Designing a minibinder against an Actinomycetes glyoxalase

The starting design is a 94-residue helical minibinder that rests its first two helices against a glyoxalase from an Actinomycetes bacterium. All structures here are computed, and every effect on binding comes from a calculation rather than an experiment.

Target: MRLHHVNIAVHPDLLEAEMGFLAGCLGLSRLDPGPELAERARWYEFPDGSQVHLSRTTDPISTRPGHIALDVGDALDEIDQRLVAAGLSPQRQQGREPAVSLVSDPAGHLWELRAPD

Starting binder: QTIRERIIRMFDNNLERTQEQIRKIRSGSSSSESSSSKLAIVQAMIQFKRYQIQAFANLAKRDKKRAEEYQTYIKEAKKTIKELRALERSLRNQ

Co-folded model of the target and the binder:
């Protein structure tokens, strides 16, 4: 058993900003969904082949605890710099081993970015 | 906080961070960063500015009473992209 994908709901007005978070900050590759889905589908791929799919909602996004955690290898400092350059606020957790940053994406979802165990 | 307010706040924060990073890269103040690391930061800033332009363009279509304000944000983002592309070319030539 392994993760196939997560779906992340995003307000349509924040869609482009969320795409910038996934591709520009996290460095995910965008998948080509084929010509039939190209106007609507926004799919991204992790190096292991698992995916993120963006869906659209006008419903409020929950801010309660619950998050996605990524092992980012040795790229945590580089990703934090890209997040700051994008105007986001990664919070490096003091005294944590392995190193961890927490960040809210443009859509309002919490992410944990961490070095390997 | 409304969706419009979130987009504007992210633009303002991104503008401040982008200007700081441009000054830092131009001055050569971070000698510990490689040219490839600086290039990756500049490319991320360009990509995020492109997404911001699209977000404001979409707002201008739906919120016509503020369309002139959104066009001001778009113009500023396009100006910043020109600066970032010049910086990108300079870094590639090092």
């Amino acid at each position: 058993m392994r993760l196939h994908h997560v779906n992340i709901a995003v307000h349509p007005d924040l869609l482009e900003a969320e795409m910038g978070f996934l591709a520009g900050c996290l460095g995910l590759s965008r998948l080509d969904p084929g010509p039939e889905l190209a106007e609507r589908a926004r799919w991204y791929e992790f190096p292991d082949g698992s995916q993120v799919h963006l869906s659209r909602t006008t419903d409020p996004i929950s801010t309660r605890p619950g998050h996605i955690a990524l092992d980012v290898g040795d790229a945590l400092d580089e990703i934090d710099q890209r997040l700051v350059a994008a105007g986001l606020s990664p919070q490096r957790q003091q005294g944590r081993e392995p190193a961890v940053s927490l960040v809210s994406d443009p859509a309002g979802h919490l992410w944990e970015l961490r070095a390997p165990d | 906080q409304t969706i419009r307010e979130r987009i504007i706040r992210m633009f303002d924060n991104n503008l401040e961070r982008t200007q700081e990073q441009i000054r830092k890269i131009r001055s050569g103040s971070s000698s510990s960063e490689s040219s490839s690391s600086k290039l990756a930061i500049v490319q991320a800033m360009i990509q995020f500015k492109r997404y911001q332009i699209q977000a404001f363009a979409n707002l201008a279509k739906r919120d016509k009473k503020r369309a002139e304000e959104y066009q001001t944000y778009i113009k500023e983002a396009k100006k910043t992209i020109k600066e970032l592309r010049a910086l990108e070319r300079s870094l590639r030539n090092q």

The binder's first helix runs past the target's His11, Asp13, Leu14 and Pro106 toward Val84, Ala85 and Ala86. Its second helix lays Phe48 against the target's Ala17, Gly20 and Ala86, while its Arg62 forms a salt bridge with the target's Asp13. Each variant is compared with the parent, meaning the best design so far. Replacements always refer to the binder.

What happens with I3S, I7M, Q47A and F48L together? The modelled interface deteriorates, and the variant cannot be placed reliably. In the parent, Ile3 and Ile7 cover the target's Leu14, Gln47 grazes its Gly24, and Phe48 lies on its Ala17, Gly20 and Ala86. Reduced nonpolar coverage is a plausible cause, though no single replacement can be blamed.

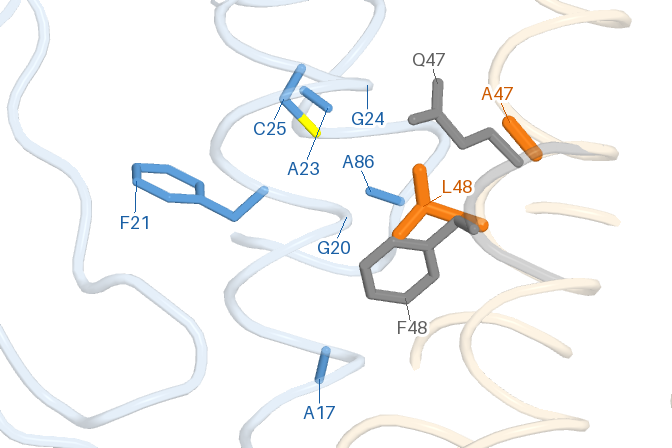
F48L and Q47A near the target's Ala17, Gly20, Gly24 and Ala86, with old side chains gray, new ones orange and target residues blue. These views use one predicted model apiece and draw its polar contacts as dashes; the discussion ignores those that don't recur across predictions.

How does the pair Q47H and N58L fare? The modelled interface deteriorates, leaving the binder's position uncertain. Leucine cannot make the hydrogen bond that Asn58 offers the target's Glu16, and histidine puts a ring where Gln47 only brushes the target's Gly24. Either could matter.

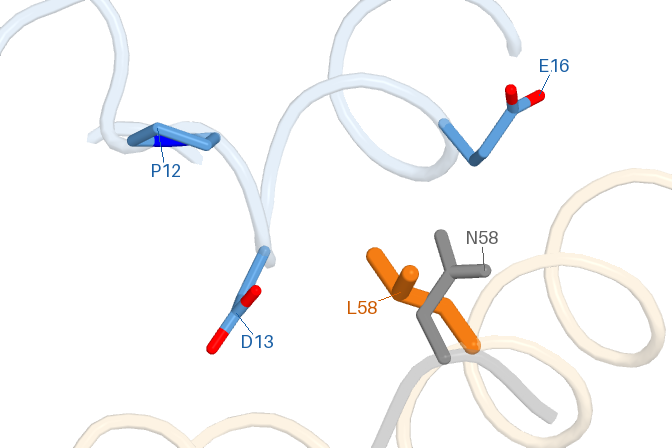
N58L beside the target's Asp13 and Glu16.

What does N14A do in the first helix? It leaves the modelled interface essentially unchanged and is not kept. Alanine still touches the target's Ala86 but gives up asparagine's hydrogen bond to the backbone of Ala85, so that bond seems dispensable. Elsewhere, the binder's Arg6 gains the target's Leu14 and its Ile41 leaves the target's Gln81.

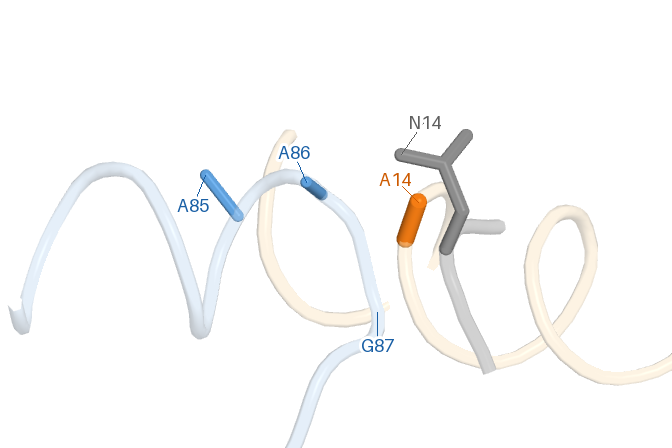
N14A beside the target's Ala85, Ala86 and Gly87.

What comes of M10I, M45V, R62K and I74V? The modelled interface deteriorates, with no dependable binding arrangement. The parent's Met10 meets the target's Pro106, Met45 its Ala85, and Arg62 its Asp13, while Ile74 in the third helix has no consistent contact. Even replacements of similar chemistry alter reach and shape.

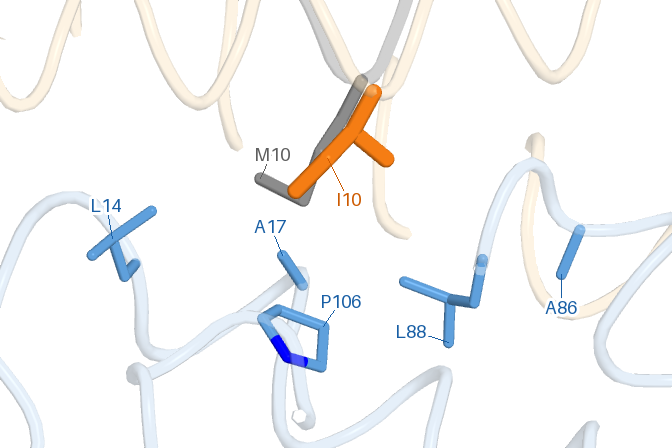
M10I near the target's Leu14, Leu88 and Pro106.

And M10I alone? Again the modelled interface deteriorates and no placement is trustworthy. Methionine's long, flexible chain may reach the target's Pro106 in a way that shorter, branched isoleucine cannot. This replacement could by itself explain the previous result.

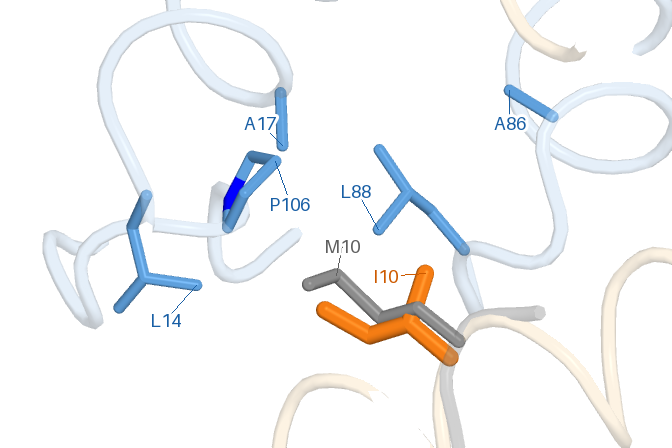
M10I with the target's Ala17, Ala86 and Pro106.

What follows from Y51L in the second helix? The modelled interface deteriorates. Tyr51 lies across the target's Glu16, Met19 and Gly20, whereas the leucine variant finds no convincing position. Leucine's forked shape may sit poorly against this helix, but there are no new contacts to check.

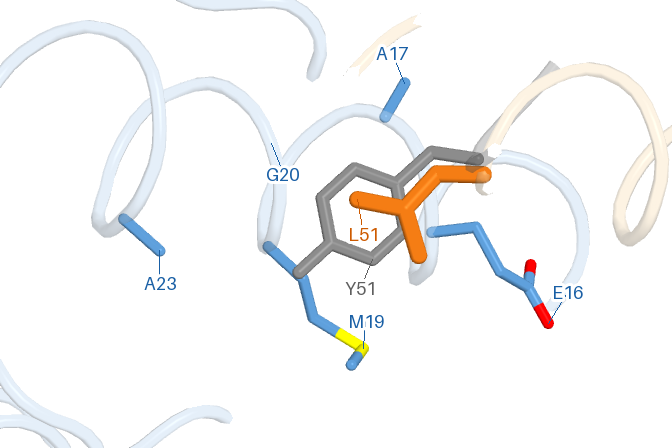
Y51L facing the target's Glu16, Met19 and Gly20.

How do I3P, M45V, Q47T and Q54I work together? The modelled interface improves, and this variant becomes the parent. Pro3 keeps the target's His11 and Leu14 while letting go of Asp13. Val45 and Ile54 retain their predecessors' contacts with the target's Ala85 and Glu16. Thr47 settles onto the target's Ala23 and Gly24, where glutamine had only a glancing contact.

The binder's Thr18 also gains a hydrogen bond to the backbone of the target's Ala85, and its Leu59 reaches the target's Asp13. Compact side chains may let the helices sit more snugly, but the credit belongs to the group.

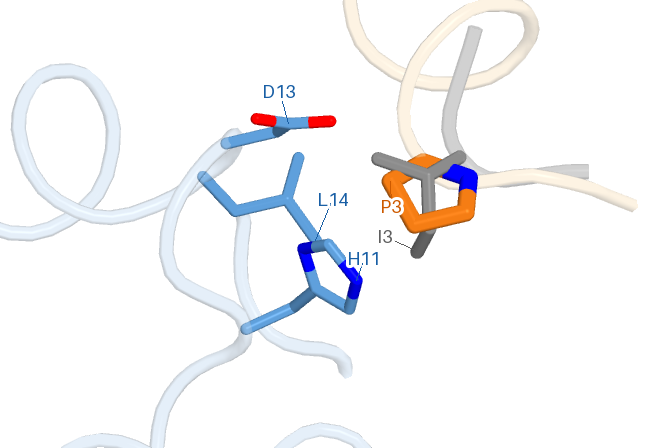
I3P beside the target's His11, Asp13 and Leu14.

What about N14K, Q21K, I41L and L59H? The modelled interface deteriorates sharply, and no reliable complex emerges. In the parent, Asn14 bonds to the backbone of the target's Ala85 and Ala86, Gln21 touches its Ala85, Ile41 its Gln81 and Leu59 its Asp13. Long, charged lysines may be awkward beside those alanines, though the replacements cannot be separated.

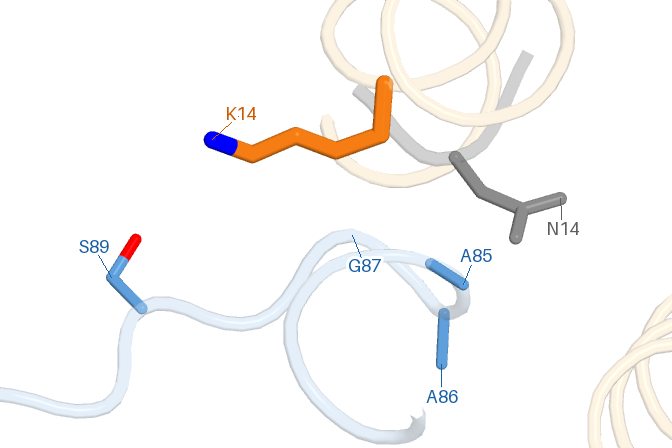
N14K near the target's Ala85, Ala86 and Ser89.

What is the effect of E33F, in a binder loop? The modelled interface holds level, so the parent stays. Glutamate's hydrogen bond to the target's Gln81 gives way to a ring lying against Asp77, Glu78 and Gln81, while the binder's Leu59 loses the target's Asp13. Such a polar patch probably offers phenylalanine little reward.

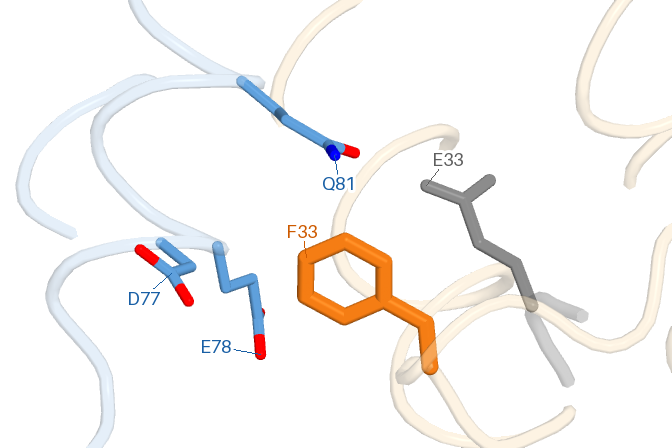
E33F beside the target's Asp77, Glu78 and Gln81.

Where does A44G lead? The modelled interface improves, and the replacement is carried forward. Ala44 presses on the target's Gly24 and Arg82, which glycine merely skims. The binder's Ile41 now reaches that arginine, although Asn14 and Gln21 lose contacts with the target's Ala86 and Ala85, respectively. Glycine usually destabilizes a helix, but removing the methyl group may allow a better seating here.

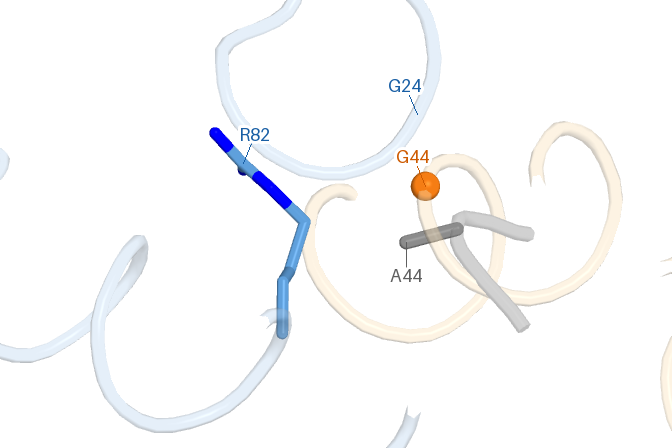
A44G opposite the target's Gly24 and Arg82.

What do N14A and Y51G do jointly? The modelled interface improves greatly, giving a new parent. Ala14 again keeps the target's Ala86 without the backbone hydrogen bond. Tyr51 rests on the target's Met19 and Gly20, while Gly51 just grazes Glu16 and Ala17. The binder's Phe48 gains the target's Pro106 and its Arg6 bonds to the target's Ser104, though its Asn58 releases the target's Glu16.

N14A was neutral in an earlier parent, which points toward Y51G without proving it. Removing the side chain may let the helix settle differently, which leucine would not allow.

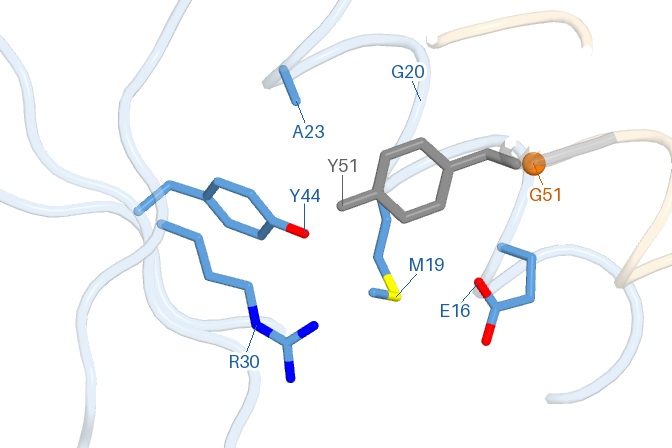
Y51G facing the target's Glu16, Met19 and Gly20.

How does F48W play out at the center of the site? The modelled interface deteriorates. Tryptophan keeps phenylalanine's contacts with the target's Gly20, Phe21, Cys25, Ala86 and Pro106, adds Ala17, and bonds to the backbone of Ala86. However, the binder's Arg6 loses its hydrogen bonds to the target's Ser104 and Asp105, and its Leu59 leaves the target's Asp13. The larger ring may gain locally by displacing the rest of the binder.

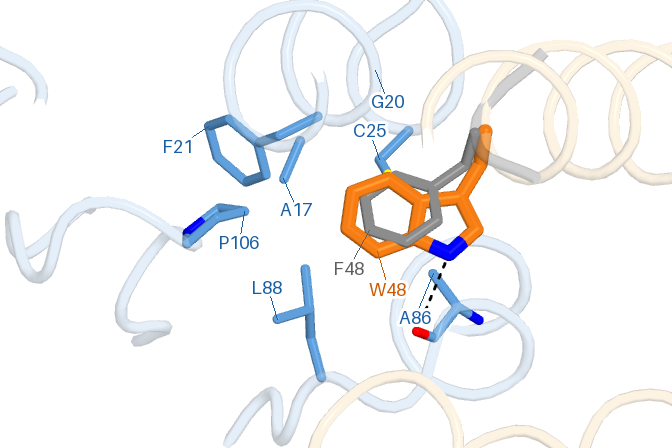
F48W among the target's Gly20, Phe21, Cys25, Ala86 and Pro106.

What results from R17F with A40Y? The modelled interface deteriorates. Phe17 touches the target's Val84 and Ala85 but lacks arginine's hydrogen bond to the backbone of Leu88. Tyr40 engages the target's Glu78, Ile79 and Arg82, bonding to the last, where alanine was hardly in contact. Meanwhile the binder's Arg6, Ile41 and Phe48 lose the target's Ser104, Arg82 and Pro106, respectively, suggesting that the added bulk shifts the fit.

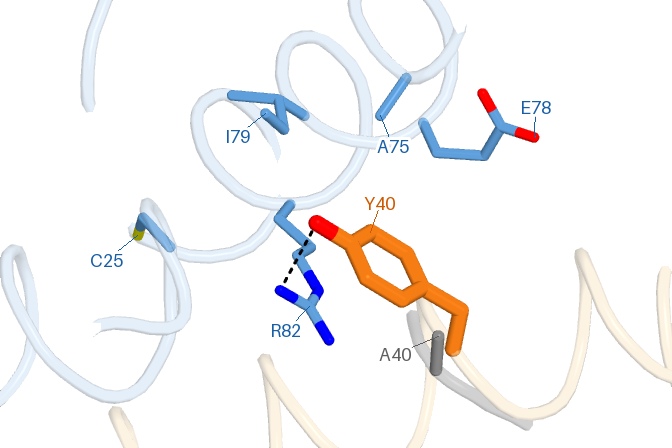
A40Y beside the target's Glu78, Ile79 and Arg82.

What does the isomer swap I7L bring? The modelled interface improves, and Leu7 joins the parent. Both side chains rest on the target's Leu14, so the contacts do not explain the gain. Leucine's greater preference for helices may contribute.

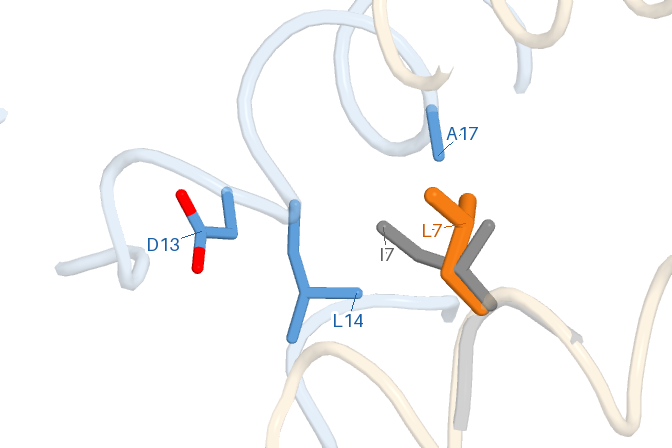
I7L beside the target's Leu14.

How does a variant with P3L, S37N, G44N and F48L behave? Its modelled interface deteriorates severely, with no credible placement. The parent's Pro3 sits on the target's His11 and Leu14, and Ser37 skims its Glu78. Asparagine at 44 may crowd the target's Gly24 and Arg82, while leucine at 48 may underfill the hollow around its Phe21 and Cys25. Neither explanation is tested separately.

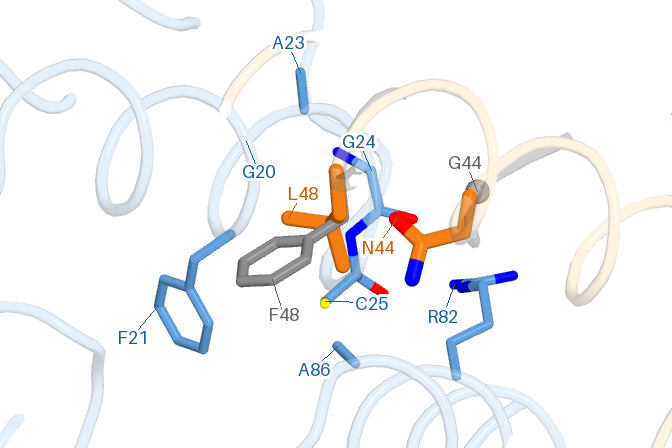
F48L and G44N, overlaid on the parent's pose, near the target's Phe21, Gly24, Cys25 and Arg82.

What changes with P3G, R6K, E33Q and R62I? The modelled interface deteriorates a great deal. Gly3 only brushes the target's His11 and Leu14, which proline covers. Lys6 keeps the target's Leu14 but loses arginine's hydrogen bonds to Ser104 and the backbone of Asp105 and Pro106. Gln33 drops the bond to the target's Gln81, and Ile62 cannot form the salt bridge with its Asp13. Several anchors vanish at once, and their shares of the loss are unknown.

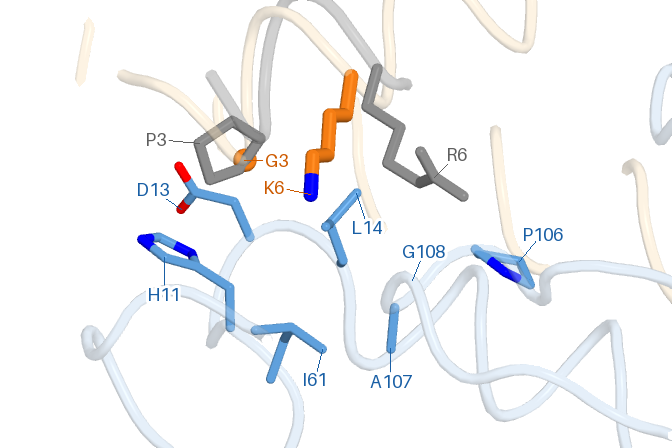
R6K and P3G near the target's His11, Leu14 and Pro106.

What does A40S do? The modelled interface stays about the same, and the parent is retained. Alanine lightly touches the target's Glu78 and Arg82, whereas serine hydrogen-bonds to Arg82. That bond may only repay the cost of taking both groups away from water.

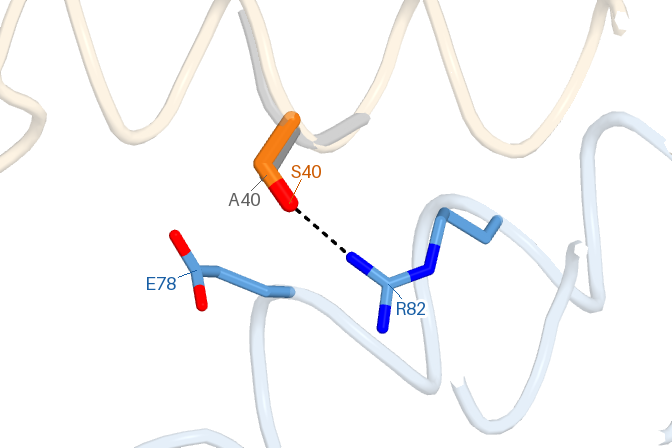
A40S beside the target's Glu78 and Arg82.

What is the result of A14K? The modelled interface deteriorates. Lysine leaves the target's Ala86 to touch Gly87 and bond to Ser89. The binder's Asn13 and Arg17 lose their hydrogen bonds to the backbone of the target's Gly87 and Leu88, and new contacts elsewhere do not compensate. Since asparagine and alanine are both tolerated, lysine is probably too long for this spot.

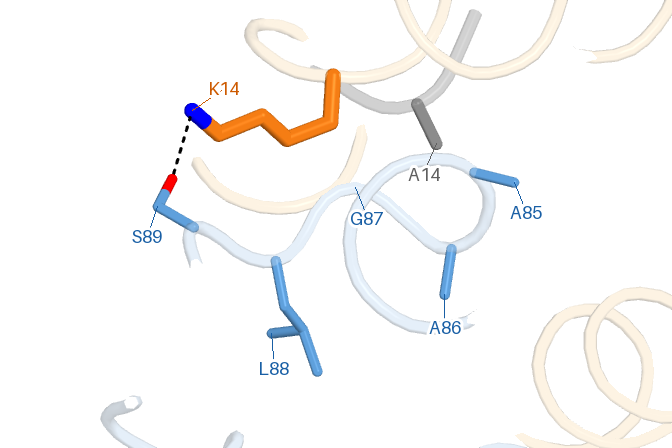
A14K near the target's Ala86, Gly87 and Ser89.

The best design overall carries I3P, I7L, N14A, A44G, M45V, Q47T, Y51G and Q54I. Its interface is confidently predicted and, in the model, far better than the starting one.

Final binder: QTPRERLIRMFDNALERTQEQIRKIRSGSSSSESSSSKLAIVQGVITFKRGQIIAFANLAKRDKKRAEEYQTYIKEAKKTIKELRALERSLRNQ

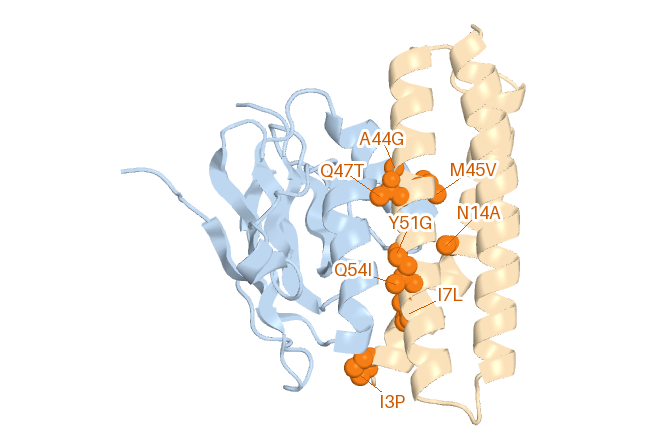
The final complex, with the target pale blue, the binder pale orange and side chains that differ from the start as orange spheres.

What does this target want from a binder? The predictions favor a nonpolar center, with the binder's Phe48 against the target's Gly20, Phe21, Cys25, Ala86 and Pro106, and its Met10 reaching the target's Leu88 and Pro106. Pro3 and Leu7 cover the target's Leu14. Around these, the predictions favor little bulk: glycine at 44 and, on evidence from combined replacements, glycine at 51, alanine at 14, valine at 45 and threonine at 47.

The favored design also keeps arginines as polar anchors, with Arg6 at the target's Ser104 to Pro106, Arg17 at the backbone of its Leu88 and Arg62 at its Asp13, though none was replaced alone. The predictions argue against isoleucine at 10, lysine at 14, tryptophan at 48 and leucine at 51. Extra contacts at 33 or 40 bring no predicted gain, and a larger side chain appears to be a poor trade when it costs hydrogen bonds elsewhere.